Changes to a nanobody against a Clostridium ribonucleotide reductase activating protein

Target, anaerobic ribonucleoside-triphosphate reductase activating protein from Clostridium: MEKIRVGGIIDNSLANGKGLRTVLFLSGCLHKCEGCHNKELQDFDFGVDMTEEEIFARIEKNAGVIKGITLSGGDPMEQPAKLINLCRKIRALDLDIWCYTGYSFEEVLKSEEKLALLKEVDVLVDGRFDLKLKSEKVKYRGSSNQRIIDVKESLKTNEIVEIIF

Starting nanobody, numbered sequentially along the chain: QVQLVESGGGLVQAGGSLRLSCAASGRSIVIYAMAWFRQAPGKEREFVAAVGLVDTTHYADSVKGRFTISRDNAKNTVFLQMNSLKPEDTAVYYCAALLGLKNPRREENYDYWGQGTQVTVSS

Folding the sequences together gives this model.
């Protein structure tokens, strides 16, 4: 089984998507955003290797408490193929999935591998953090240029459906 | 860039069936909404059916219940099963691919088109 490089796990967070969530911080990011909150996580070698089974077991132990998981860290869309099966197993527990990415929704749609992961995600927070647009008034985003997208509804209706909080 | 080649057209009696195929090459159709349009002699091209990225289907009212669009991403192919054919279904049928999230019923939103295949339904 291929291993996933994990920069960190927060078992219970209220700050990384709606509801109480387990946050999986993936290592590796090509965006190199100025003012990035997770600079260590840009490094693909940061963190520890975990099997999909080890990650799922940790999430499963917490499943009775959380609403879902959040994929964050560097950029989960840098290594989408590694996350697809894990996401399917998590969804089988009736947990939802939020994903943060520096890619736009439109960029994700153009990549077969990124689209495959996107299809397993319920909410995508897209867009690179932009220090000039930093705002503490926007929920679940670091800067106002980022969008919170209902993935399932957007793909079903063939138009971008944003969630307003 | 994706290239699209339609096949499976021909002459058929009213009430009969045909299955159209659209073979794609150059790029995987996984990332496209795929559709069929048709153009009868002397008429504008009109929407027939579309299938989205998550296999949601859309049909023109005139073909609902008779036509079925499907996609086989592993074969990079889109199909149109046409049952209970009527003389008014006579047209050149075009396969098209749309990149992005735009209204799949609007022909101007489609980026790539095949050359078409003739379907003729005799009375």
């Amino acid at each position: 089984m291929e291993k996933i490089r994990v920069g960190g796990i927060i078992d219970n967070s209220l700050a990384n998507g709606k509801g109480l969530r387990t946050v999986l911080f993936l290592s590796g990011c090509l965006h190199k955003c100025e003012g990035c909150h997770n600079k260590e996580l840009q490094d693909f070698d940061f963190g520890v290797d975990m099997t999909e089974e080890e990650i799922f077991a940790r999430i499963e132990k917490n499943a009775g408490v959380i609403k879902g998981i959040t994929l964050s860290g560097g950029d989960p869309m840098e290594q989408p193929a590694k996350l697809i099966n894990l996401c399917r197993k998590i969804r089988a527990l009736d947990l939802d999935i939020w994903c943060y990415t520096g890619y736009s929704f439109e960029e994700v749609l153009k990549s077969e591998e990124k689209l495959a992961l996107l299809k397993e995600v319920d909410v995508l927070v897209d867009g690179r953090f932009d220090l000039k647009l930093k705002s503490e008034k926007v929920k679940y985003r670091g800067s106002s240029n980022q969008r919170i997208i209902d993935v399932k509804e957007s793909l079903k209706t063939n138009e971008i459906v944003e969630i307003i909080f | 860039q994706v290239q699209l080649v339609e096949s499976g057209g021909g002459l058929v009696q009213a009430g009969g069936s045909l299955r159209l195929s659209c073979a794609a090459s150059g790029r995987s159709i996984v990332i496209y909404a795929m559709a069929w349009f048709r153009q009868a002699p002397g008429k504008e091209r009109e929407f027939v059916a579309a299938v989205g990225l998550v296999d949601t289907t859309h049909y023109a009212d005139s073909v609902k219940g008779r036509f079925t669009i499907s996609r086989d991403n592993a074969k990079n192919t889109v199909f149109l099963q046409m049952n209970s054919l009527k003389p008014e279904d006579t047209a050149v049928y075009y396969c098209a691919a749309l990149l992005g999230l735009k209204n799949p019923r609007r022909e101007e939103n489609y980026d790539y088109w095949g050359q078409g295949t003739q379907v003729t339904v005799s009375s």

All structures and binding outcomes described here were computed rather than measured.

In the T56→Q mutant, predicted recognition of the target was poorer than in the starting design, which remained the template. T56, in CDR2, had only grazed target K156. Glutamine hydrogen-bonded to target N158 and the backbone of target L155, while binder K102 lost a backbone hydrogen bond to N158. New polar contacts were thus no guarantee of a gain.

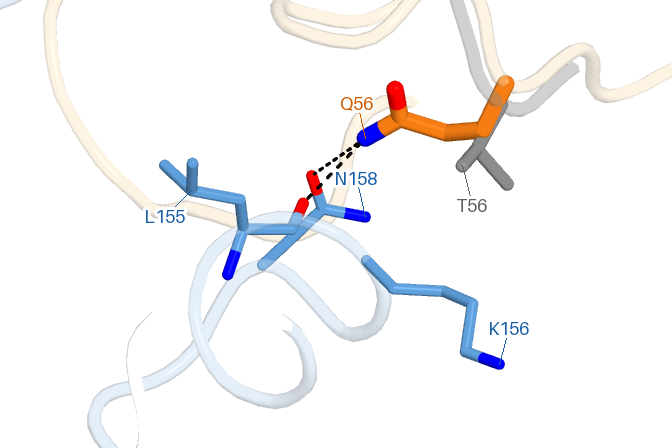
T56→Q near target L155, K156 and N158, with the old side chain gray, the new one orange and target residues blue. Only one of the repeated predictions is pictured each time, with dashes for its possible hydrogen bonds; some don't hold up in repeat predictions, and the text doesn't count them.

With G52→N in CDR2, predicted binding improved, and this mutant became the template. Glycine had made no persistent contact, whereas asparagine hydrogen-bonded to target N158 and the L155 backbone. Binder K102 lost the same bond as before, which suggested that a short amide at position 52 was better placed for these partners than glutamine at 56.

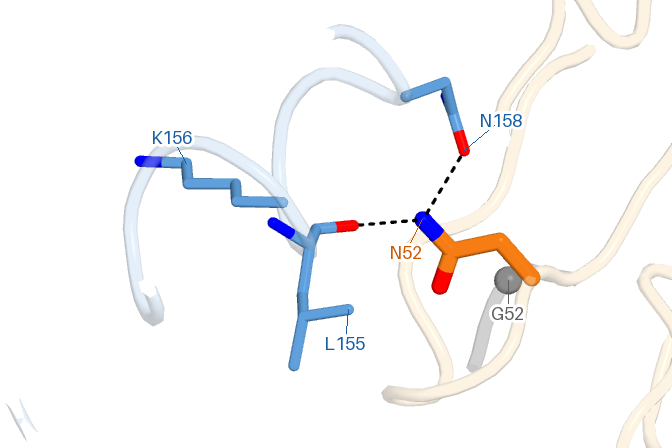
G52→N near target L155, K156 and N158.

Following I31→L, predicted binding was sharply reduced. I31, in CDR1, had rested against target K110, E112 and L115, but the mutant could not be placed reliably on the target. Because the residues are isomers, shape probably mattered more than hydrophobicity.

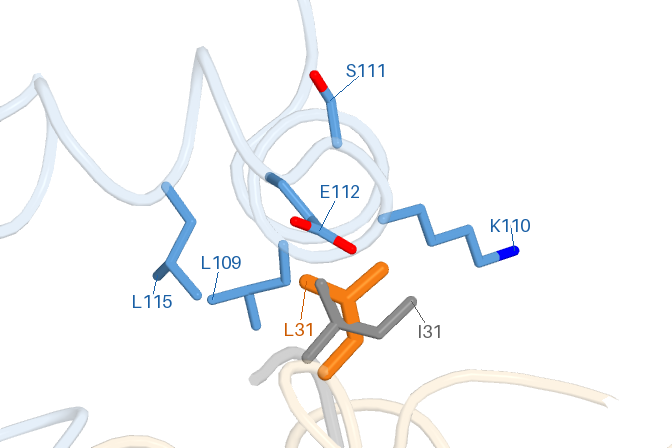
I31→L near target K110, E112 and L115.

According to the prediction, the N103→D mutant bound about as well as the template, which was retained. Neither residue at this CDR3 position made lasting contact with the target, consistent with tolerance of the added charge.

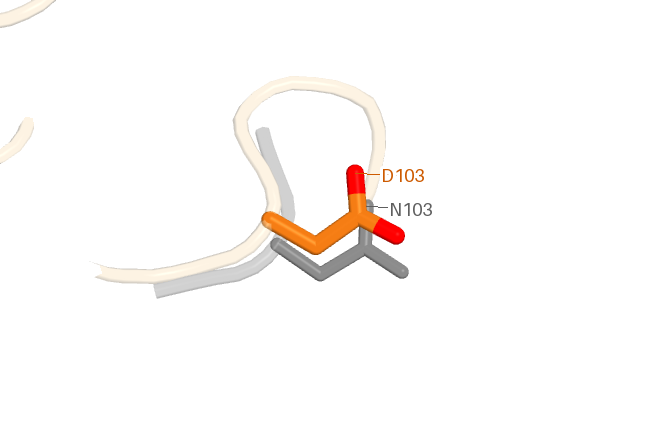
N103→D, with no target residue close enough to be drawn.

Introduced into the template, N52→S produced a predicted loss in binding. Serine only brushed target L155 and N158, apparently too short to reproduce the amide's hydrogen bonds. Binder K102 regained its bond to N158, but this did not compensate.

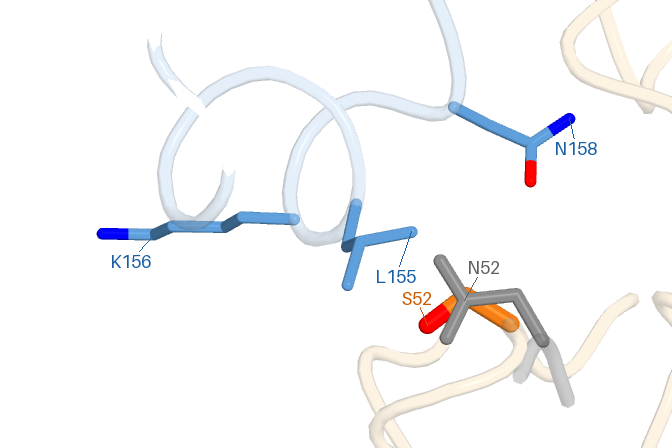
N52→S near target L155, K156 and N158.

In the V30→W + G100→Y + L101→V mutant, predicted recognition was far poorer than in the template, and no credible complex emerged. Binder V30 and G100 had lightly touched target L115 and L109, respectively, while L101 in CDR3 had nestled among target F105, L109, S154, N158, E159 and I160. Shortening that leucine or crowding the surface with aromatic rings could each have been responsible.

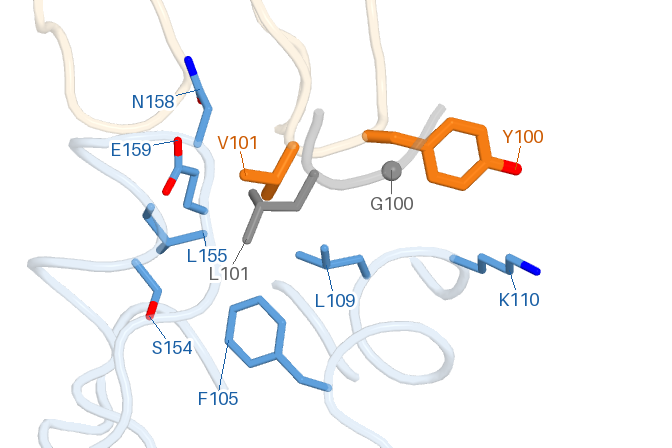
L101→V and G100→Y near target F105, L109, S154 and N158.

With N52→Y + K102→S + P104→H, predicted binding worsened. Tyrosine lay against target K156, T157 and N158 without asparagine's hydrogen bonds. In CDR3, serine skimmed target N158 as lysine had, histidine lost proline's packing against it, and L101 lost its packing with target S154. Binder T56 gained packing and a hydrogen bond with target K156, but no single change could be blamed for the net loss.

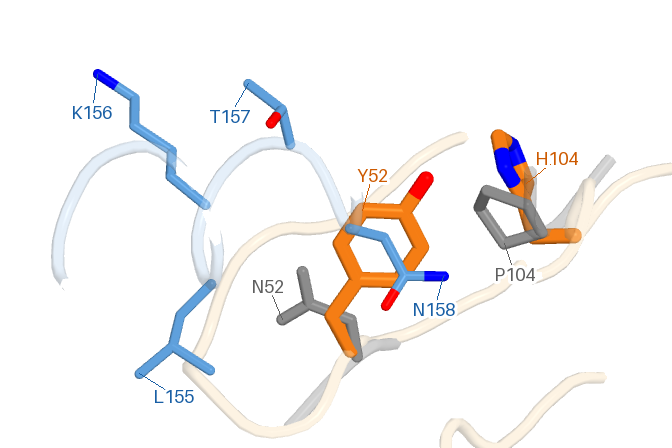
N52→Y and P104→H near target K156, T157 and N158.

Following N52→Q + L53→E + K102→N, predicted binding was greatly reduced, and the complex could not be modelled with confidence. In the template, N52 had hydrogen-bonded to target L155 and N158, the L53 backbone had bonded to target K119, and K102 had lain at the edge of N158. The longer amide or the new charge in CDR2 may have interfered, but the effects were not separable.

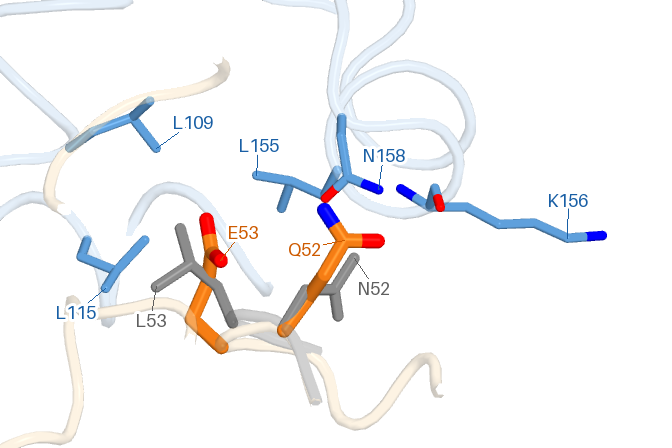
L53→E and N52→Q laid onto the earlier design's pose, near target L115, L155 and N158.

According to the prediction, the P104→L mutant bound better than the template, and it was carried forward. Both residues packed against target N158, so the contacts did not explain the gain. Leucine may have fitted more closely, or removing proline may have relaxed CDR3.

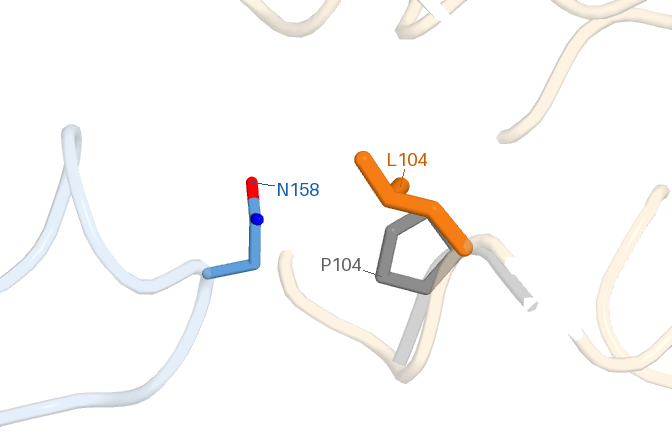
P104→L near target N158.

Introduced alone into the template, L53→E produced a large predicted loss in binding. The backbone hydrogen bond to target K119 survived, and glutamate now pressed against target L115. Binder V54 gained packing with K119, and binder L101 exchanged target S154 for I160. A carboxylate was probably costly beside the nonpolar L115, and this change may also have contributed to the earlier loss with N52→Q + L53→E + K102→N.

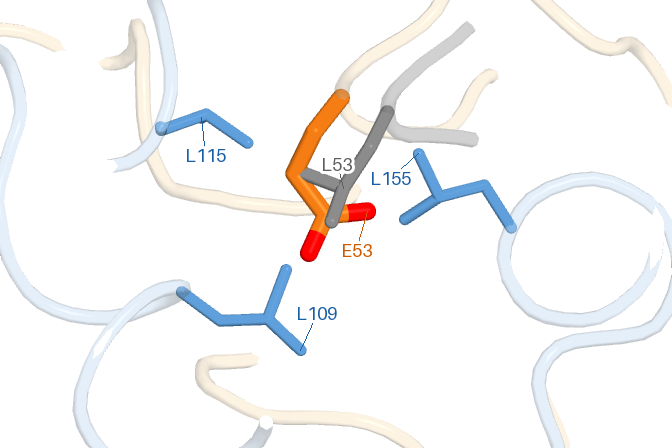
L53→E near target L109, L115 and L155.

In the A33→N + T56→I + H58→Y mutant, predicted recognition was improved, and all three changes entered the template. In CDR1, asparagine just reached target N158, where alanine had made no stable contact. In CDR2, isoleucine packed against target K156, which threonine had only grazed, and tyrosine turned histidine's marginal contact into hydrogen bonds with N158 and the K156 backbone. Binder L101 also regained packing with target I160. Lysine's long aliphatic stem is a plausible partner for isoleucine, but the gain could be credited only to the set.

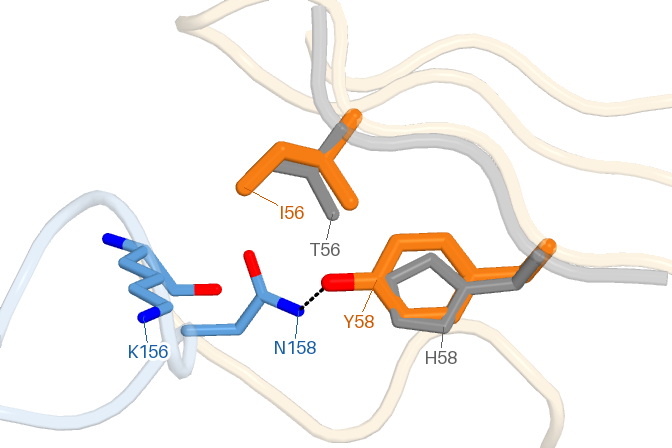
H58→Y and T56→I near target K156 and N158.

With L104→S, predicted binding worsened markedly. Serine replaced packing against target N158 with a hydrogen bond, and binder K102 lost its backbone-to-backbone bond with that residue. Nonpolar bulk at position 104 therefore seemed more useful than a small polar group, perhaps because it supported the neighbouring loop.

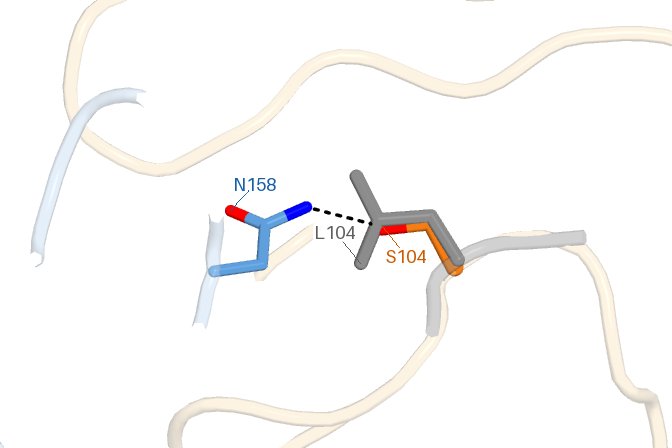
L104→S near target N158.

Following V54→A in CDR2, predicted binding was reduced. Valine had sat against target L155, which alanine scarcely reached, so the loss probably reflected a smaller hydrophobic contact.

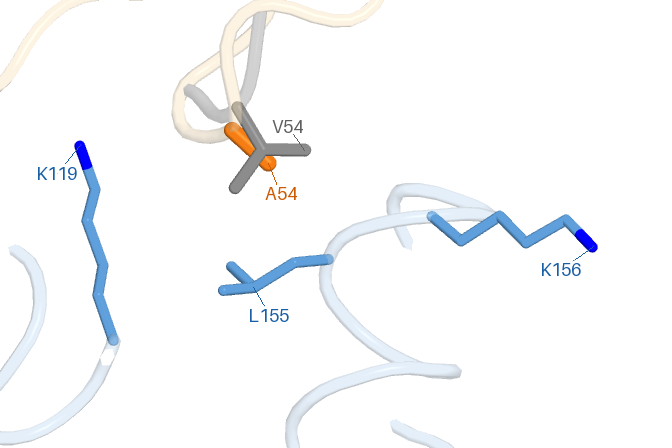
V54→A near target K119, L155 and K156.

According to the prediction, the N33→P + I56→T + Y58→R mutant bound worse than the template. Proline lost the light contact with target N158, threonine gave up packing against target K156, and arginine bonded to the K156 backbone but not to N158. Binder N52 gained a bond to that backbone and L53 gained packing with target L115, while L101 drew away from target I160. The result was consistent with roles for I56 and Y58 but isolated neither.

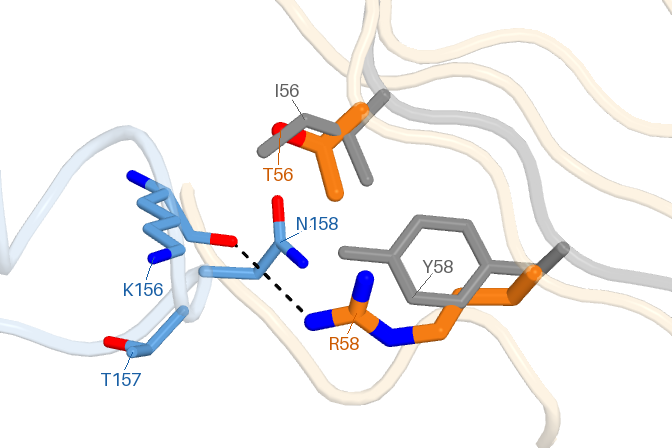
Y58→R and I56→T near target K156, T157 and N158.

Introduced into the template, R106→V produced essentially no net change in predicted binding and was not kept. Neither side chain at this CDR3 position engaged the target persistently, which probably explained why the charge was dispensable.

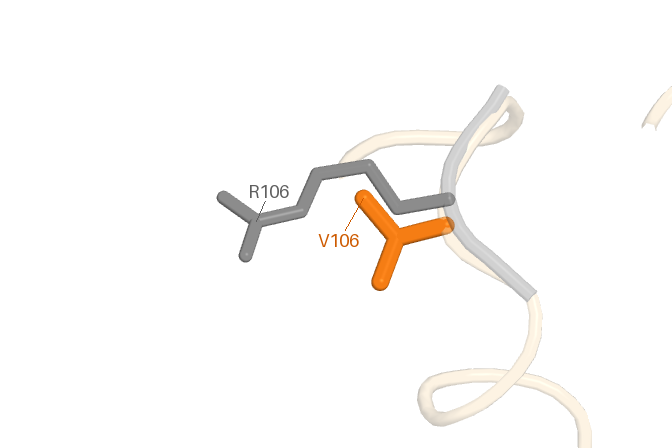
R106→V, with no target residue close enough to be drawn.

In the I31→M mutant, predicted recognition was poorer than in the template. Methionine kept the packing with target K110 and E112 but not with L115, and binder R27 lost its hydrogen bond to the K110 backbone. Together with the leucine result, this suggested a preference for isoleucine's compact, β-branched shape.

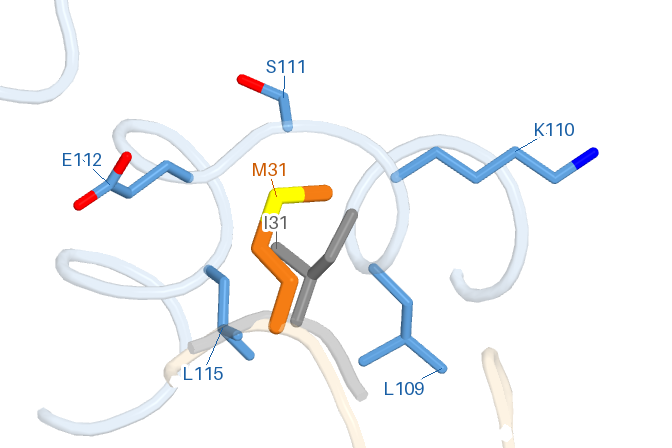
I31→M near target K110, E112 and L115.

With the reversion N52→G, predicted binding worsened greatly. The hydrogen bonds to target N158 and the L155 backbone disappeared, and glycine offered no sustained contact in their place, indicating that the amide still mattered after the later changes.

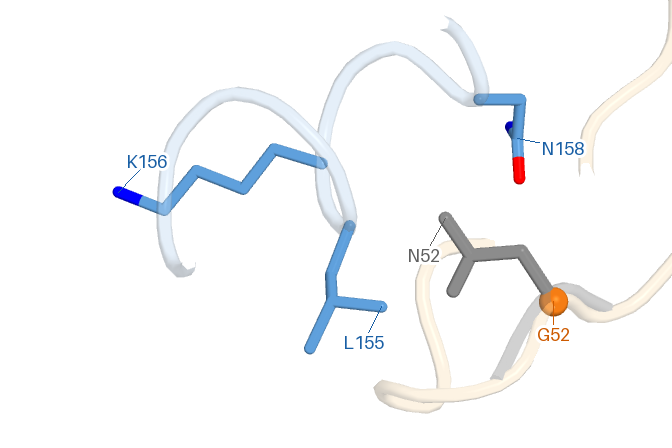
N52→G near target L155, K156 and N158.

The best design overall carried A33→N + G52→N + T56→I + H58→Y + P104→L. It was predicted to bind far better than the starting nanobody, with a confidently modelled interface.

Final nanobody: QVQLVESGGGLVQAGGSLRLSCAASGRSIVIYNMAWFRQAPGKEREFVAAVNLVDITYYADSVKGRFTISRDNAKNTVFLQMNSLKPEDTAVYYCAALLGLKNLRREENYDYWGQGTQVTVSS

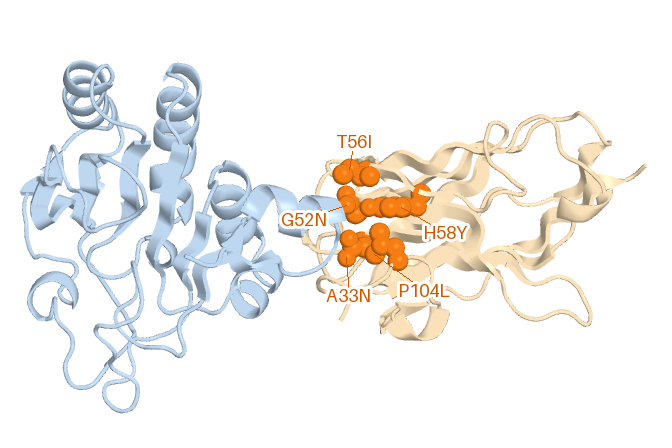
The whole final complex, with the target pale blue, the binder pale orange and side chains that differ from the start as orange spheres.

The predictions favored a binder that combined well-placed hydrogen bonds with nonpolar packing along target residues 154 to 160. Binder position 52 called for asparagine, bonding to target N158 and the L155 backbone, while position 54 favored valine against target L155 and position 104 leucine against N158. Binder I56 and Y58, engaging target K156 and N158, were favored as part of a set with N33. Binder L101 filled the site around target F105, L109 and I160, although it was never changed alone, and K102 paired its backbone with that of N158. On the helical patch of target K110, E112 and L115, isoleucine was preferred at binder position 31, supported by contacts from binder R27, V30 and L99.

The predictions disfavored glutamate at binder position 53, leucine or methionine at 31, glutamine at 56, and smaller residues such as glycine or serine at 52, alanine at 54 and serine at 104. The charge changes tried at binder positions 103 and 106, away from the interface, made little predicted difference.